Biochemist: The target is the POLO box domain of the Giardia intestinalis serine/threonine-protein kinase PLK: FLKKWKLYDDGTLCLLFNTKVFQVNFADHSKVVVAHRSVTFMSEKREIYTYPSEYLKDDRFSFKELRRRVDRARKYYEIIKA

The starting antibody Fv, numbered sequentially along each chain, is: VH: QVQLVQSGAEVKKPGASVKVSCKASGYTFTDYKLHWVRQAPGQGLEWMGYIDPDDGKAKYAQNFQDRVTMTRDTSISTAYMELSRLRSDDTAVYYCARGISPPWPQVAFGYWGQGTTVTVSS VL: DIVMSQSPSSLSASVGDRVTITCKSSQSLLYSVDGKNYLAWYQQKPGKSPKLLIYWASTRESGVPDRFSGSGSGTDFTLTISSLQPEDFATYYCQQSYSGYTFGQGTKLEIK

Co-folded model of the target and the binder:
Amino acid sequence: FLKKWKLYDDGTLCLLFNTKVFQVNFADHSKVVVAHRSVTFMSEKREIYTYPSEYLKDDRFSFKELRRRVDRARKYYEIIKA
Amino acid sequence: QVQLVQSGAEVKKPGASVKVSCKASGYTFTDYKLHWVRQAPGQGLEWMGYIDPDDGKAKYAQNFQDRVTMTRDTSISTAYMELSRLRSDDTAVYYCARGISPPWPQVAFGYWGQGTTVTVSS
Amino acid sequence: DIVMSQSPSSLSASVGDRVTITCKSSQSLLYSVDGKNYLAWYQQKPGKSPKLLIYWASTRESGVPDRFSGSGSGTDFTLTISSLQPEDFATYYCQQSYSGYTFGQGTKLEIK
């Protein structure tokens, strides 16, 4: 179930689930979902990309937009979990 | 159209340094690491390292660690590889290369520069 | 460091032949997290840059003819050309990307 949520003034919506899954719906209608073993990005064109979470620590992984989105999501998560 | 265009051939003496450039076009320069691979005459391919153009950090192959420097200039979408204290066995063709698309781990080099011949002779 | 060994070092073949080139790694290239083998194959003609043929052991790069196929898993990998064409005479390299990036020493394919 949904544990916490916040809608920011810029239209960004953050969702924290009881499973510790964290979703950010960005103002441009793209989304990122950070789960225990995976990260998913949905573009504004509804293209869906899912990767193992280990890719985020892997220097071979070069999807910079995903990294920027995940980094932004982590900043929101630190604010909301408090 | 992804293109990697390298600087021209160089002739150097032992002990000198060489700096090879690689100008990228047809994609967002900061989204992909640029790798450097060399090939001595009649020999195979040898990976030298990469530069991450986003933050300017590099990773070098062990046997080049103390002689190679990789840099970039994001304003002109150009990466550089400088090899110092040149020896005759550094005579090779030097390539820049970029990983495959779409965005997943750069597991293979889908795009290559034309190569830059560096000759080190006494 | 992962050592990549190719065999044979060279071979001669005729147009229309089926050609097999092998590549062995000193460590497994299978990444358990994604189930992928981090192995690629390249073609290089004299005076030209390498051209990617196969990545993830068996995935053909866009624009590569279907006569090129890759197979294998773990430490043993094979590049097969099912019906050799005149433009296929070149040197072939395998490359691991599991830990760092290392190439095999190459296999020179000559016309005979």

Structural biologist: Every structure and outcome here is computed, and none is confirmed by experiment.

Biochemist: Does VL D34I damage binding?

Structural biologist: It does; predicted binding suffers. In CDR-L1, the aspartate rests against target Y55 and hydrogen-bonds to it. Isoleucine cannot form that side-chain bond, which may explain the loss, though this variant has no reliable pose.

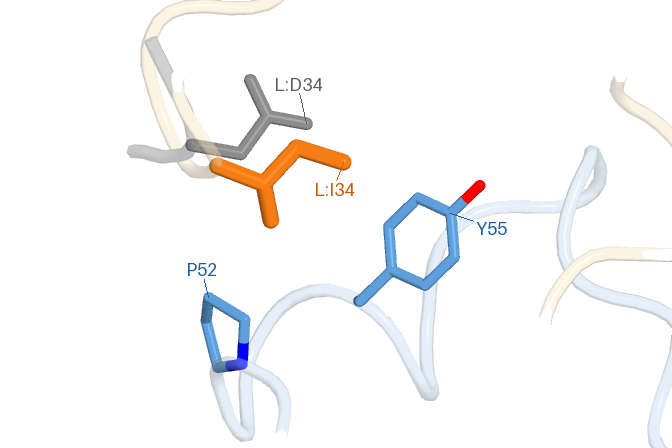
VL D34I near target P52 and Y55, with the old side chain gray, the new one orange and target residues blue. Dashes in these pictures mark polar contacts in a single prediction; a bond that most other predictions lack is treated as absent in the text.

Biochemist: What happens if we go with VH Y32Q?

Structural biologist: Predicted binding is roughly unchanged. This CDR-H1 tyrosine only grazes target S62, so there may be little to lose. Where the glutamine sits is uncertain.

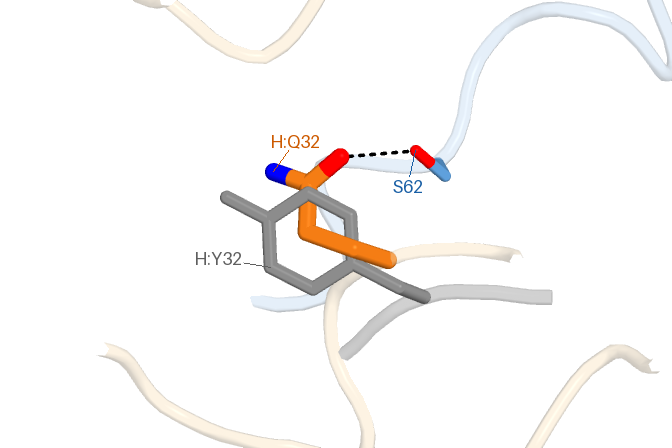
VH Y32Q near target S62.

Biochemist: Is VH K33A an upgrade?

Structural biologist: No, more of a predicted sidegrade. Alanine removes the CDR-H1 lysine that hydrogen-bonds to the backbone of target D59. The new pose is too uncertain to explain why that is tolerated.

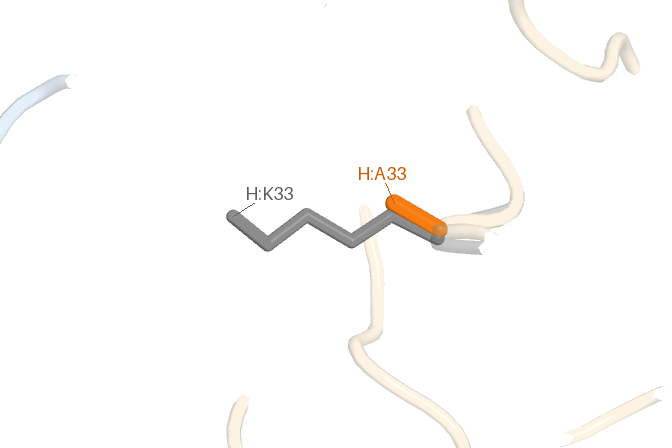
VH K33A, with the old binder laid onto the new pose.

Biochemist: Assess whether VH D31Q hurts binding.

Structural biologist: It doesn't; modelled binding is stable. The CDR-H1 aspartate lies against target K64, whereas the glutamine hydrogen-bonds to target D28 and E44. The antibody docks differently, though, so this step says little about the original site.

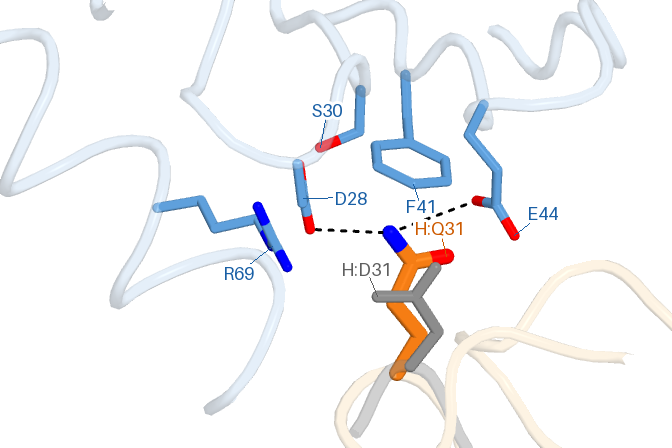
VH D31Q near target D28, S30, F41, E44 and R69, with the old binder laid onto the new pose.

Biochemist: What does VH A58T do to binding?

Structural biologist: Very little, in the prediction. Neither residue at this CDR-H2 position keeps steady contact with the target. Elsewhere, gains and losses appear to cancel. For example, VH K33 takes over from VH K59 in a salt bridge to target D59, and VH W104 meets target Y49 and F61, while VL S97 loses its bond to target R60.

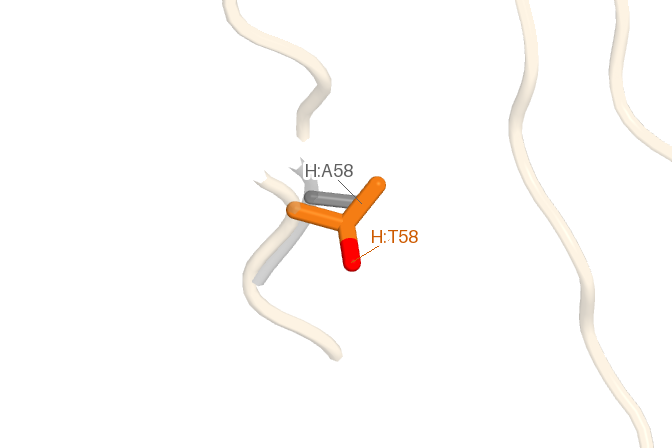
VH A58T, with the old binder superimposed on the new pose.

Biochemist: Is VH P103R an upgrade?

Structural biologist: Yes, a large predicted upgrade. Like the proline, this CDR-H3 arginine contacts target F63 and hydrogen-bonds through its backbone to target Y51. It also lies against target Y49, and neighboring VH P102 gains a backbone-to-backbone bond with target F63. Arginine's long chain and flat charged tip suit aromatic surfaces, and removing proline's ring may let the loop settle closer. This design becomes the template for the next step.

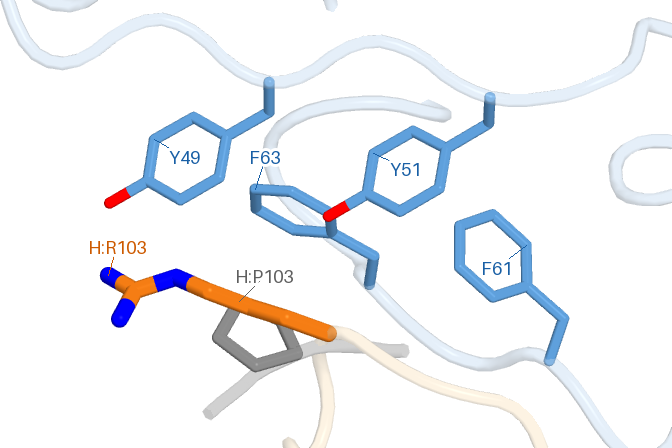
VH P103R among target Y49, Y51, F61 and F63.

Biochemist: Does VL Y98N damage binding?

Structural biologist: It doesn't; predicted binding improves. The CDR-L3 tyrosine bonds through its backbone to target R60, which asparagine only brushes. Meanwhile, CDR-L1 gains contacts: VL Y31 and V33 settle against target Y55, and VL Y31 hydrogen-bonds to target D58. The smaller residue may allow that adjacent loop a better fit. The template keeps this replacement.

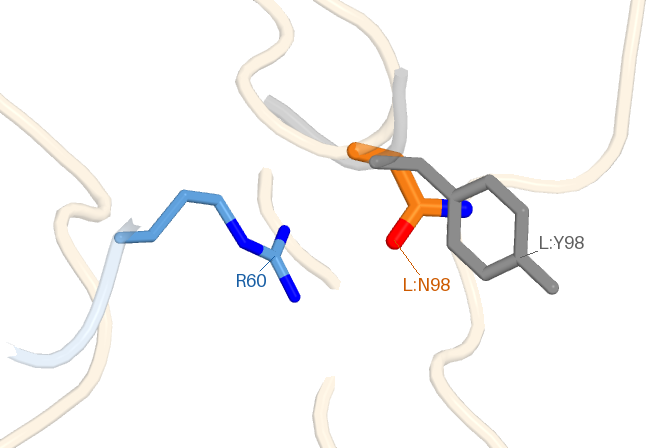
VL Y98N near target R60.

Biochemist: What happens with VL V33H?

Structural biologist: Expected binding stays about level. The CDR-L1 valine touches target P52, E54 and Y55, of which histidine retains only E54. Polar links to target R68, Y49 and D58 also disappear elsewhere. The contacts don't explain why this costs so little, and the template keeps valine.

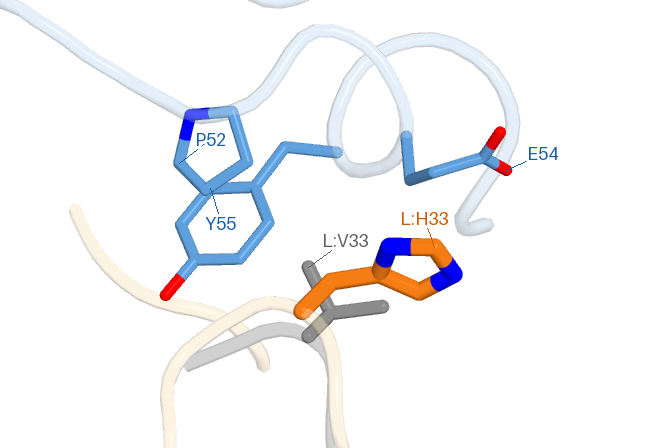
VL V33H beside target P52, E54 and Y55.

Biochemist: Is VL Y101W an upgrade?

Structural biologist: No, it is modelled as a sidegrade. The larger CDR-L3 ring leans on target R60, which tyrosine scarcely reaches, and VH P105 gains contact with target D58. Possibly offsetting that, VH Q106 stops packing against target R60, and hydrogen bonds to target D59 and Y49 are lost. Tyrosine stays.

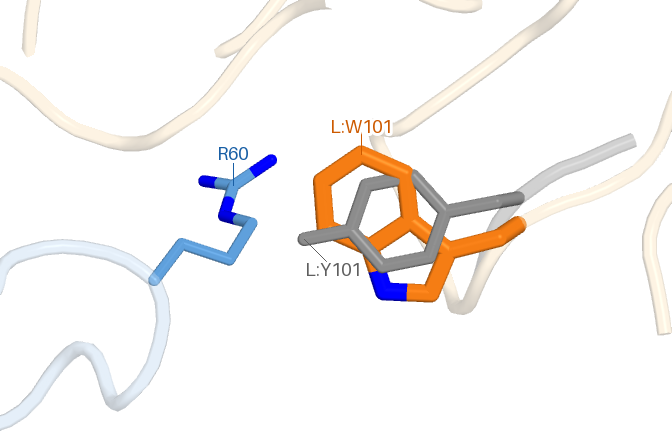
VL Y101W near target R60.

Biochemist: Assess whether VH W104G harms binding.

Structural biologist: It does; computed binding weakens. The CDR-H3 tryptophan only skims target R60 and F61. Glycine makes a backbone bond with target S62, and other hydrogen bonds appear, but three links go: VH P102 to target F63, VH Y50 to target D59, and the VH D54 salt bridge to target R68. Glycine's flexibility may let the loop shift unfavorably.

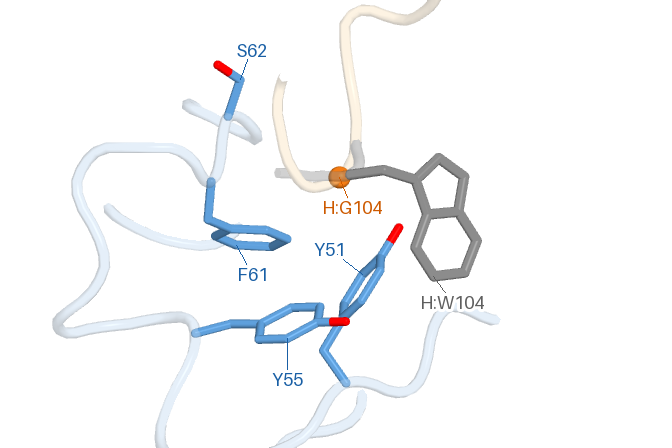
VH W104G near target Y51, Y55, F61 and S62.

Biochemist: What happens if we go with VH W104H?

Structural biologist: Predicted binding improves. Histidine touches target R60 and F61 as lightly as tryptophan does, so the contacts offer no explanation. Perhaps a smaller ring fits more easily without freeing the backbone as glycine would. It joins the template.

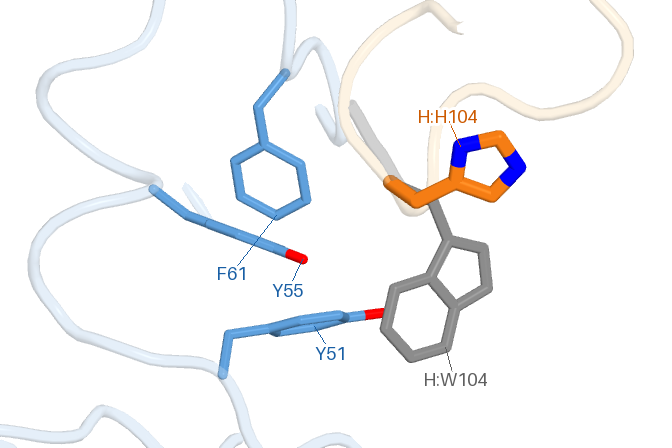
VH W104H near target Y51, Y55 and F61.

Biochemist: Is VH P105D an upgrade?

Structural biologist: No, a severe predicted downgrade. This CDR-H3 proline nestles among target Y55, D58, R60 and F61, and with aspartate no dependable pose emerges. The replacement probably sacrifices a rigid, snug ring while putting negative charge beside aromatic residues and target D58.

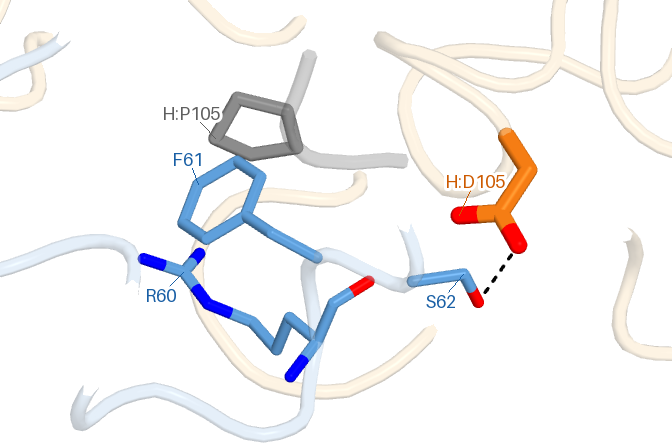
VH P105D near target R60, F61 and S62, with the old binder laid onto the new pose.

Biochemist: Does VL Y38R damage binding?

Structural biologist: It does; modelled binding suffers badly. The CDR-L1 tyrosine supports target R60, whereas arginine merely grazes target Y55. Although CDR-L3 gains contacts with target R60, VH Q106 loses its packing there, VL Y31 its bond to target D58, and VL V33 its contact with target Y55. Trading an aromatic face for a positive charge likely repels the target's arginine.

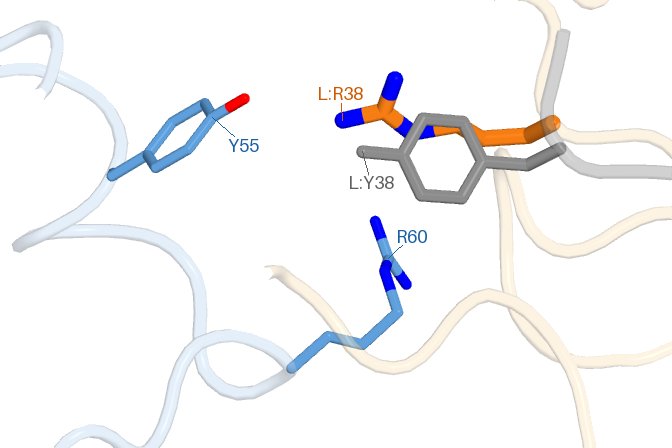
VL Y38R near target Y55 and R60.

Biochemist: What does VH K59R do to binding?

Structural biologist: Nothing much, by prediction. Either CDR-H2 residue forms a salt bridge with target D59, so the two positive side chains seem interchangeable. VH K33 adds its own bridge to that aspartate without evident benefit. The template retains lysine.

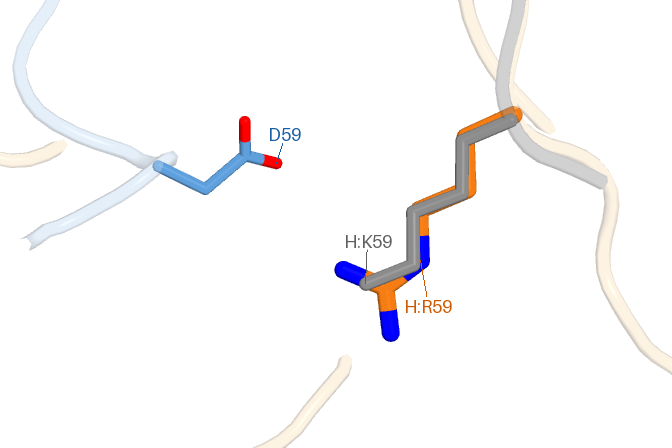
VH K59R near target D59.

Biochemist: Is VL N98Y an upgrade?

Structural biologist: No, a predicted downgrade. Restoring tyrosine turns a glancing contact with target R60 back into a backbone hydrogen bond, and VH D54 gains a salt bridge to target K64. However, VL Y31 lets go of target Y55 and D58, supporting the idea that asparagine helps through CDR-L1.

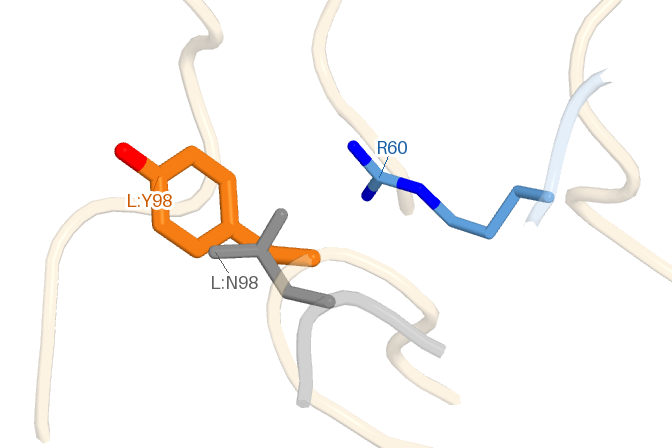
VL N98Y near target R60.

Biochemist: Does VH D31Q hurt binding on the current template?

Structural biologist: It doesn't; expected binding holds steady. Aspartate and glutamine both just brush target S62 and K64, suggesting that this CDR-H1 position is peripheral. Aspartate stays.

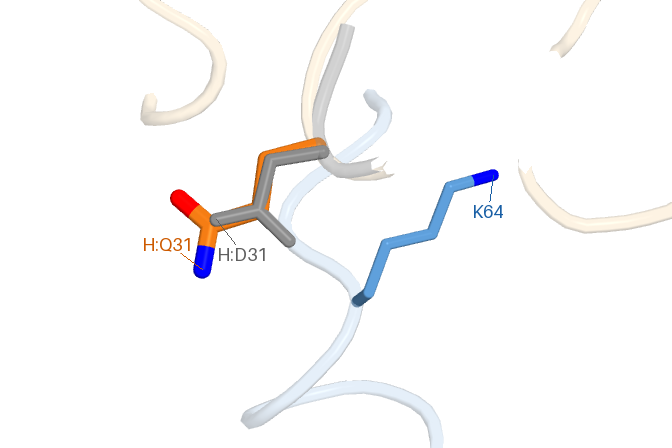
VH D31Q near target K64.

Biochemist: Which design is best overall?

Structural biologist: The one carrying VH P103R + VH W104H + VL Y98N. It has a confidently modelled interface and far better predicted binding than the start: VH: QVQLVQSGAEVKKPGASVKVSCKASGYTFTDYKLHWVRQAPGQGLEWMGYIDPDDGKAKYAQNFQDRVTMTRDTSISTAYMELSRLRSDDTAVYYCARGISPRHPQVAFGYWGQGTTVTVSS VL: DIVMSQSPSSLSASVGDRVTITCKSSQSLLYSVDGKNYLAWYQQKPGKSPKLLIYWASTRESGVPDRFSGSGSGTDFTLTISSLQPEDFATYYCQQSNSGYTFGQGTKLEIK

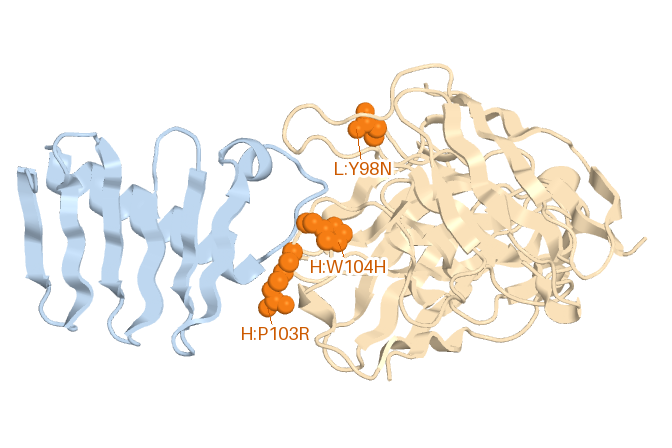
The final complex, with the target pale blue, the binder pale orange and side chains that differ from the start as orange spheres.

Biochemist: So what does this target want from a binder?

Structural biologist: The predictions favor a close fit around the target loop from D58 to F63 and the nearby tyrosines. CDR-H3 is central, with arginine at VH 103 against target Y49 and F63, histidine at VH 104, and a compact proline at VH 105. On either side, VH P102 and Q106 pair with the target backbone.

In the light chain, they favor an aromatic ring at VL 38 against target R60 and a hydrogen-bonding aspartate at VL 34 for target Y55. Asparagine at VL 98 seems to help VL Y31 reach target Y55 and D58. Complementary charges complete the modelled interface: VH D52 and D54 face target K64 and R68, while lysine or arginine at VH 59 meets target D59.

The predictions argue most strongly against aspartate at VH 105 and arginine at VL 38, and also against glycine at VH 104, isoleucine at VL 34 and a return to tyrosine at VL 98. They reward the fit of the loops as a whole, so even a residue that hardly meets the target can matter.